# Editing a minibinder against bacterial ribosomal protein bL17

The starting design, a 79-residue minibinder, laid three strands and their neighbouring loops against a largely helical face of the bacterial large ribosomal subunit protein bL17. All structures and binding outcomes described here were computed, not measured.

Target sequence: MRHRCRVPKLGKPADQRKALLRSLATELIRHGRIKTTKTRAKAVRSEVEKMITLAKSGTLAARRQVLGYLYLSGSPDRKEHMLKKKQLVHALFEQAPDRYADRQGGYTRILPTVPRRGDNAEMAIIELV

Starting design: DEADRRAIARALRAALRVIRERGLRNTSITLLKGPDRTTAYIAQWPPGEGPDEAPPTKRIRVIVRRDGSVSVSPYQPPQ

The two are predicted to dock like this:
Amino acid sequence: MRHRCRVPKLGKPADQRKALLRSLATELIRHGRIKTTKTRAKAVRSEVEKMITLAKSGTLAARRQVLGYLYLSGSPDRKEHMLKKKQLVHALFEQAPDRYADRQGGYTRILPTVPRRGDNAEMAIIELV
Amino acid sequence: DEADRRAIARALRAALRVIRERGLRNTSITLLKGPDRTTAYIAQWPPGEGPDEAPPTKRIRVIVRRDGSVSVSPYQPPQ
């Protein structure tokens, strides 16, 4: 018939893209700036500005929502991953209300850079204001 | 990079001094480095509690500027 039965597989392209965006957002919050493709920078901007808006609200529910979204790639085990993530979220929630007190949006900026060698991808730096 | 580490270390030392001088207990420090200053955010919780359980009982902001001046003030998140 017309529908092929899809074999369940870990790491489908859509799942990989969502995981990448979570990781990039986490690294942006952690380091304050990252270099990535222009397309990814725009997608990460949307997610990070949502996280900062949640951090400005300061509620426990917002904290849990941000904690559930962020993902630290390369963590050695589950307990260490959660501890590091809680520390990152705590810093964001203590800092954002003061850091961004006078802004309603516009918490990031995107700066184009040179194209990537090899595939000539459009690259950008995204950073927290 | 080395200058960033020194600025962070100065702000951390200033925050630890405030914690000691005011007798604060059950605290956290988070640091934010900017171009002209580094800010330490100190929070204190009731005994046995932390950010996942309760709001802090005190919030103190310590700003250490490039010229070495230090400002200490309470801070409140906006509503």

On the binder's first strand, S28, T30, L31 and L32 met target H90, A91, Q95 and R99. Binder Y41 lay against target Q95 and D98, while binder D52, R59 and R61 formed salt bridges with target K86, E94 and D98, respectively. Each step edited the best binder so far, called the reference.

## 1. W to H at position 45

Binder W45, in a loop, rested against target H90. According to the model, changing it to histidine likely diminished binding greatly. The variant could not be placed reliably, suggesting that the broad indole ring gave support that a smaller, more polar ring could not.

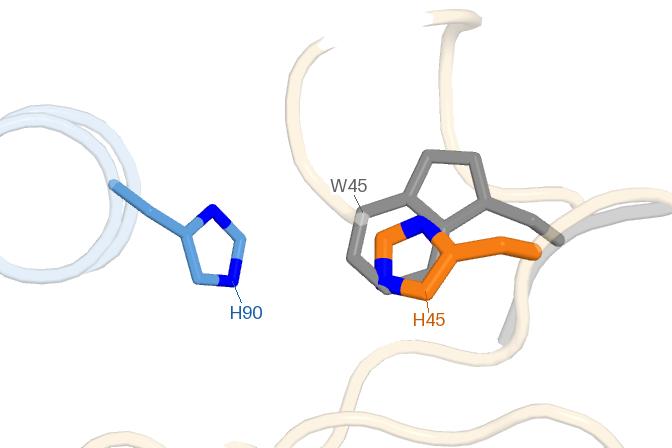
W to H at position 45, overlaid on the earlier pose, with the old side chain gray, the new one orange and target H90 blue. Here and below, any dashes link polar atoms that lie close in one sampled model; the text goes by what most predictions agree on, which may be fewer bonds.

## 2. L to Q at position 32

Binder L32, on the first strand, lay against target R99. Glutamine here weakened predicted binding. It still touched R99, but the binder sat differently. A nonpolar side chain probably suited the hydrocarbon stretch of that arginine better than an amide did.

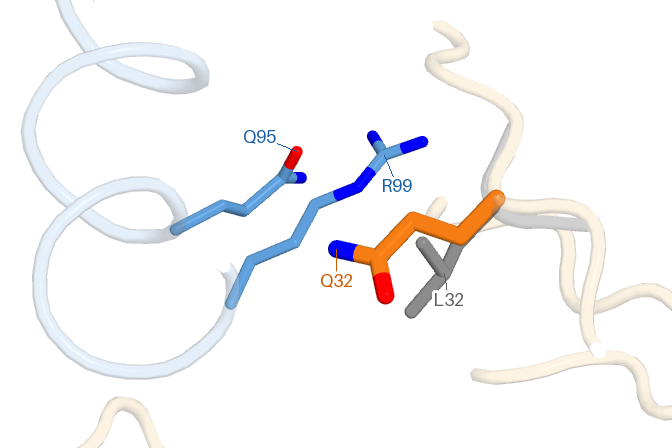
L to Q at position 32 near target Q95 and R99, with the old binder overlaid on the new pose.

## 3. K to P at position 33 and P to L at position 55

Neither binder K33, on the first strand, nor P55, in a loop, touched the target consistently. The double variant was predicted to bind better than the reference and replaced it.

P33 made no lasting contact, but L55 met target L60. Binder D52 gained a salt bridge to target R63, and binder R61 and Y75 settled against target D98, although Y75 lost a hydrogen bond to target E94. The hydrophobic leucine pairing was a plausible cause, but neither edit was tested alone.

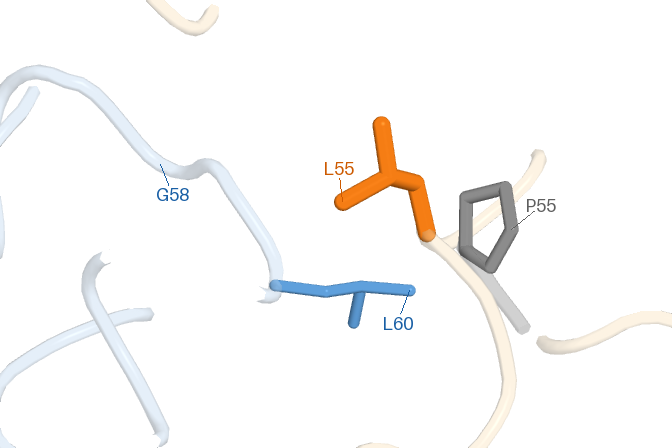
P to L at position 55 near target G58 and L60.

## 4. D to Q at position 52

Binder D52, in a loop, formed salt bridges with target R63 and K86. The glutamine variant was modelled as a looser binder than the reference. Q52 still touched K86, and its backbone hydrogen-bonded to target R64, but both bridges were gone. Binder R59 also came close to target R63, so lost attraction and new repulsion may both have contributed.

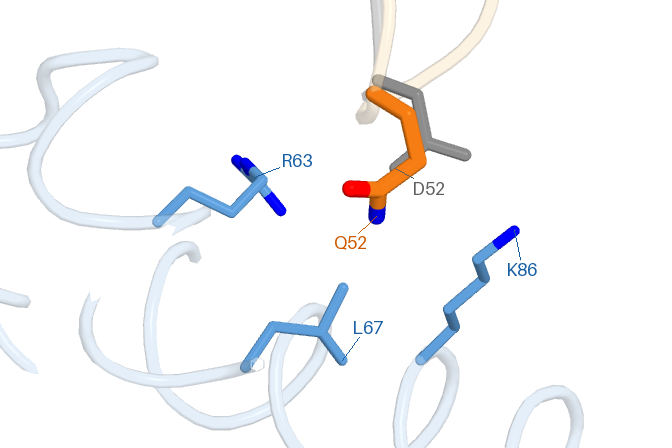
D to Q at position 52 near target R63, L67 and K86.

## 5. Q to Y at position 79

The binder's last residue, Q79, had no stable partner on the target. The model indicated that tyrosine here likely reduced binding sharply. Y79 lay against target S57 and G58, but these added contacts did not explain the loss.

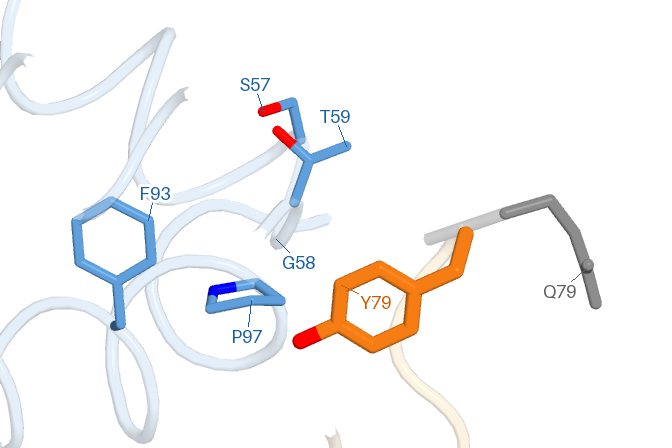
Q to Y at position 79 near target S57, G58, F93 and P97.

## 6. L to H at position 32 and D to Y at position 52

Binder L32 touched target Q95 and R99, while binder D52 paired with target R63 and K86. Together, the edits greatly weakened predicted binding.

H32 kept only R99. Y52 spread over target R63, L67 and K86 and formed backbone-mediated hydrogen bonds, but no salt bridges. Binder T30 also lost its hydrogen bond to target Q95. The extra packing apparently did not offset these losses, though the blame could not be divided between the edits.

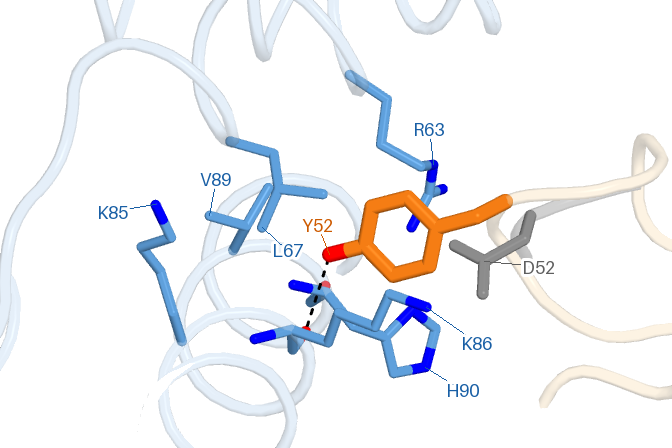
D to Y at position 52 near target R63, L67 and K86.

## 7. L to Y at position 32

Binder L32 sat against target Q95 and R99. The tyrosine variant was predicted to be a far worse binder than the reference. No dependable pose emerged, possibly because the large, rigid ring did not fit where leucine had.

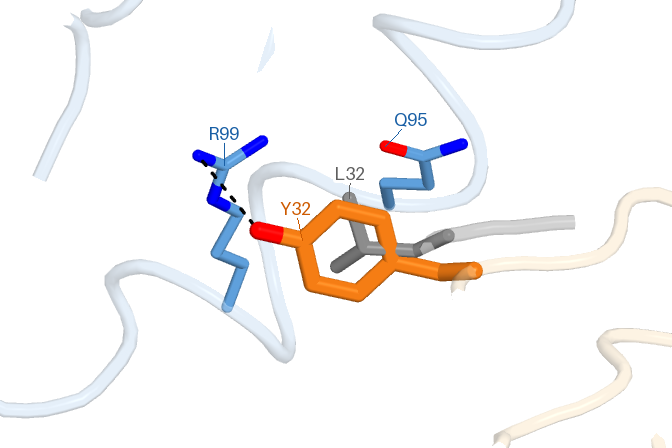
L to Y at position 32 near target Q95 and R99.

## 8. R to H at position 61 and P to D at position 78

Binder R61, on the third strand, formed a salt bridge with target D98, and binder P78, in the tail, touched target P97. Computed binding for the double variant was much looser than for the reference, and its placement was uncertain. A short, mostly neutral histidine would replace arginine poorly, and aspartate would add negative charge near an acidic patch, so either edit could have been responsible.

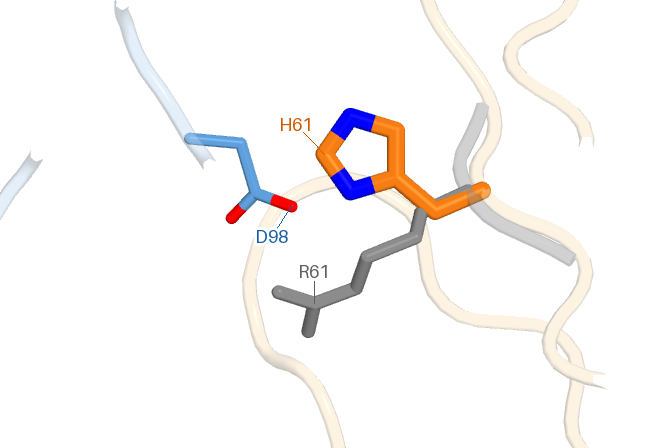
R to H at position 61 near target D98, overlaid on the earlier pose.

## 9. Y to Q at position 41

Binder Y41, on the second strand, lay across target Q95 and D98 and hydrogen-bonded to the latter. By the model's account, glutamine here likely diminished binding severely. The variant had no reliable pose. Because glutamine can also form hydrogen bonds, the reach and flat surface of tyrosine probably mattered.

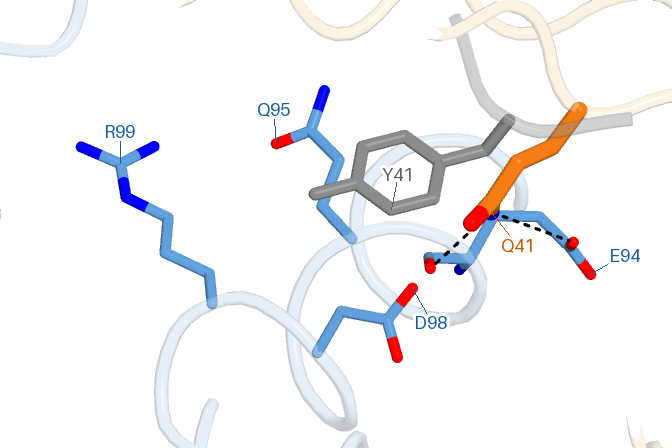
Y to Q at position 41 near target E94, Q95, D98 and R99.

## 10. L to Y at position 31 and L to A at position 32

Binder L31 hydrogen-bonded to target Q95 through its backbone, and its neighbour L32 touched target Q95 and R99. The paired edits weakened predicted binding by a wide margin. Y31 kept the backbone bond, whereas A32 only grazed Q95. Lost leucine packing would fit the earlier results at position 32, but an effect of Y31 could not be excluded.

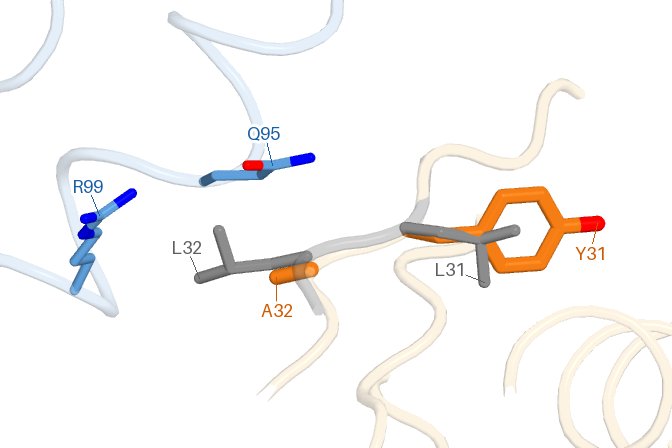
L to Y at position 31 and L to A at position 32 near target Q95 and R99.

## 11. T to V at position 38

Binder T38, on the second strand, made no persistent target contact. The valine variant was predicted to bind about as well as the reference, which was retained. V38 found no partner either, consistent with a similarly sized replacement away from the interface.

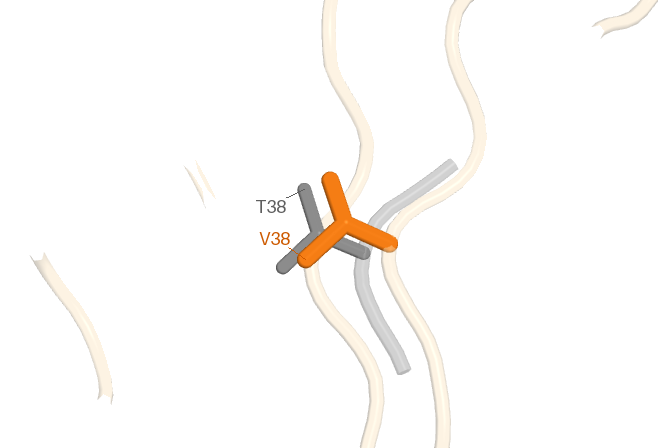
T to V at position 38, with no target residue near enough to show.

## 12. A to S at position 54

Binder A54, in a loop, only brushed target L60. Modelled binding with serine was roughly on par with the reference, and the edit was not kept. S54 made the same marginal contact, so its hydroxyl seemingly added little.

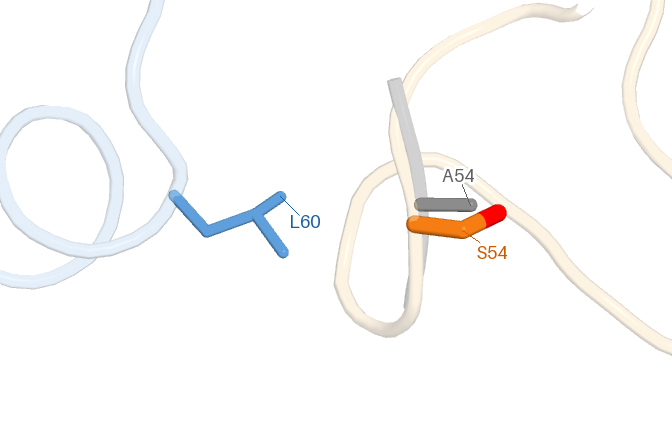
A to S at position 54 near target L60.

## 13. Y to L at position 75

Binder Y75, in a loop, touched target D98 and hydrogen-bonded to the backbone of target E94. The model suggested that leucine here likely enhanced binding, and this variant became the reference.

L75 stayed against D98, and binder R59 now bonded to the E94 backbone, while binder P78 lost contact with target P97. The smaller side chain may have let R59 take over the bond that tyrosine had supplied.

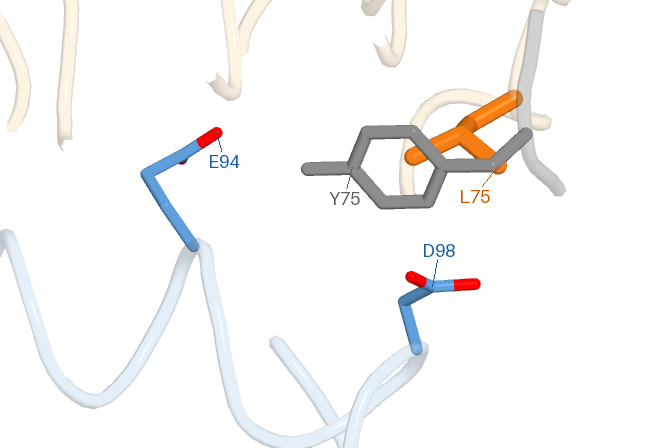
Y to L at position 75 near target E94 and D98.

## 14. L to K at position 32 and D to E at position 52

Binder L32 touched target Q95 and R99, and binder D52 formed a salt bridge with target K86. The two edits substantially weakened predicted binding. E52 preserved the bridge, but K32 put a positive charge beside R99. Repulsion there seemed the likelier cause, although the longer acid was never tested alone.

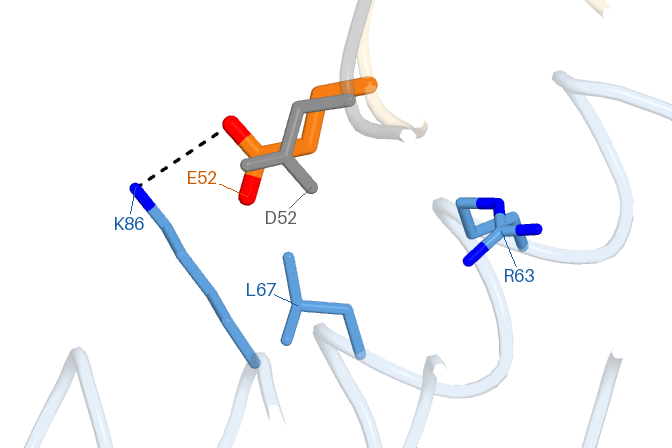
D to E at position 52 near target R63, L67 and K86.

## 15. L to E at position 16

Binder L16, in the first helix, had no regular contact with the target. The glutamate variant was predicted to bind better than the reference and was carried forward. E16 also stayed clear of the target, while binder L32 lost contact with target Q95 and binder R59 lost its bond to the backbone of target E94. The contacts did not account for the gain.

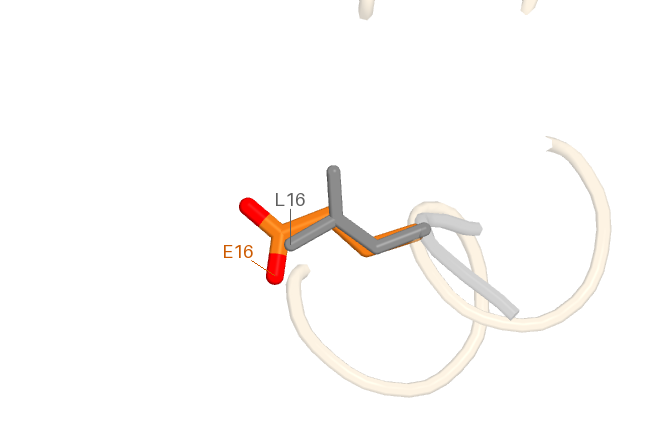
L to E at position 16, with no target residue near enough to show.

## 16. L to M at position 31 and L to V at position 55

The backbone of binder L31 bonded to target Q95, and binder L55 rested on target L60. This variant was expected to bind more loosely than the reference. Both contacts survived. The shorter valine may have covered L60 less well, but its effect was not separated from that of methionine.

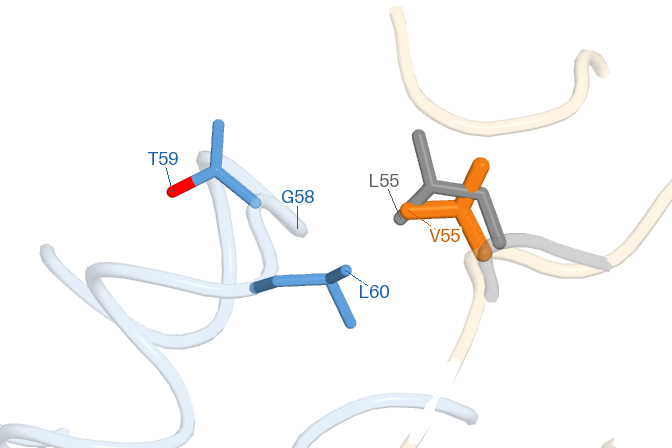
L to V at position 55 near target G58, T59 and L60.

## 17. G to D at position 34

Binder G34, in the loop after the first strand, made no sustained target contact. In the model, aspartate here likely diminished binding. D34 had no partner either, but binder T30 lost its hydrogen bond to target Q95 while other contacts formed with target E94 and Q95. Replacing the flexible glycine may have shifted the strand.

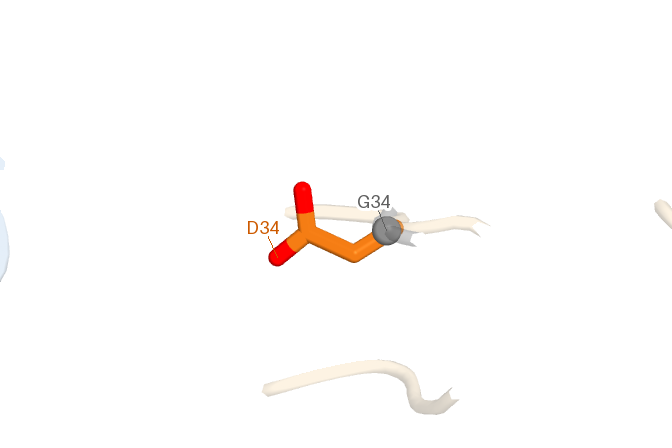
G to D at position 34, with no target residue near enough to show.

## The final design and what the target favored

Final design: DEADRRAIARALRAAERVIRERGLRNTSITLLPGPDRTTAYIAQWPPGEGPDEALPTKRIRVIVRRDGSVSVSPLQPPQ

The best design, from step 15, carried L to E at position 16, K to P at position 33, P to L at position 55 and Y to L at position 75. Its interface was modelled with confidence, and its predicted binding was far better than that of the starting design.

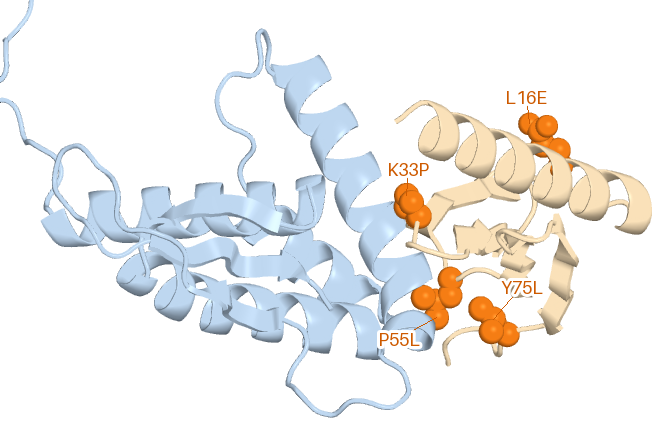
The final complex, with the target pale blue, the binder pale orange and side chains that differ from the start as orange spheres.

The predictions favored large aromatics at binder positions 41 and 45, with tyrosine against target Q95 and D98 and tryptophan against target H90. Leucine was preferred at position 32, beside target R99, and at position 75, beside target D98. Leucine at position 55, against target L60, also appeared useful, though only paired edits supported this.

The favored design matched charges as well, with binder D52 pairing with target R63 and K86, and binder R59 and R61 with target E94 and D98. Binder S28, T30 and the L31 backbone supplied hydrogen bonds to target H90 and Q95, although positions 28, 30 and 59 were never varied.

The predictions argued against shrinking either aromatic, neutralizing position 52, or placing polar, positive, bulky or very small side chains at position 32. They also disfavored aspartate at position 34 and tyrosine at position 79, even though both brought new contacts to the interface.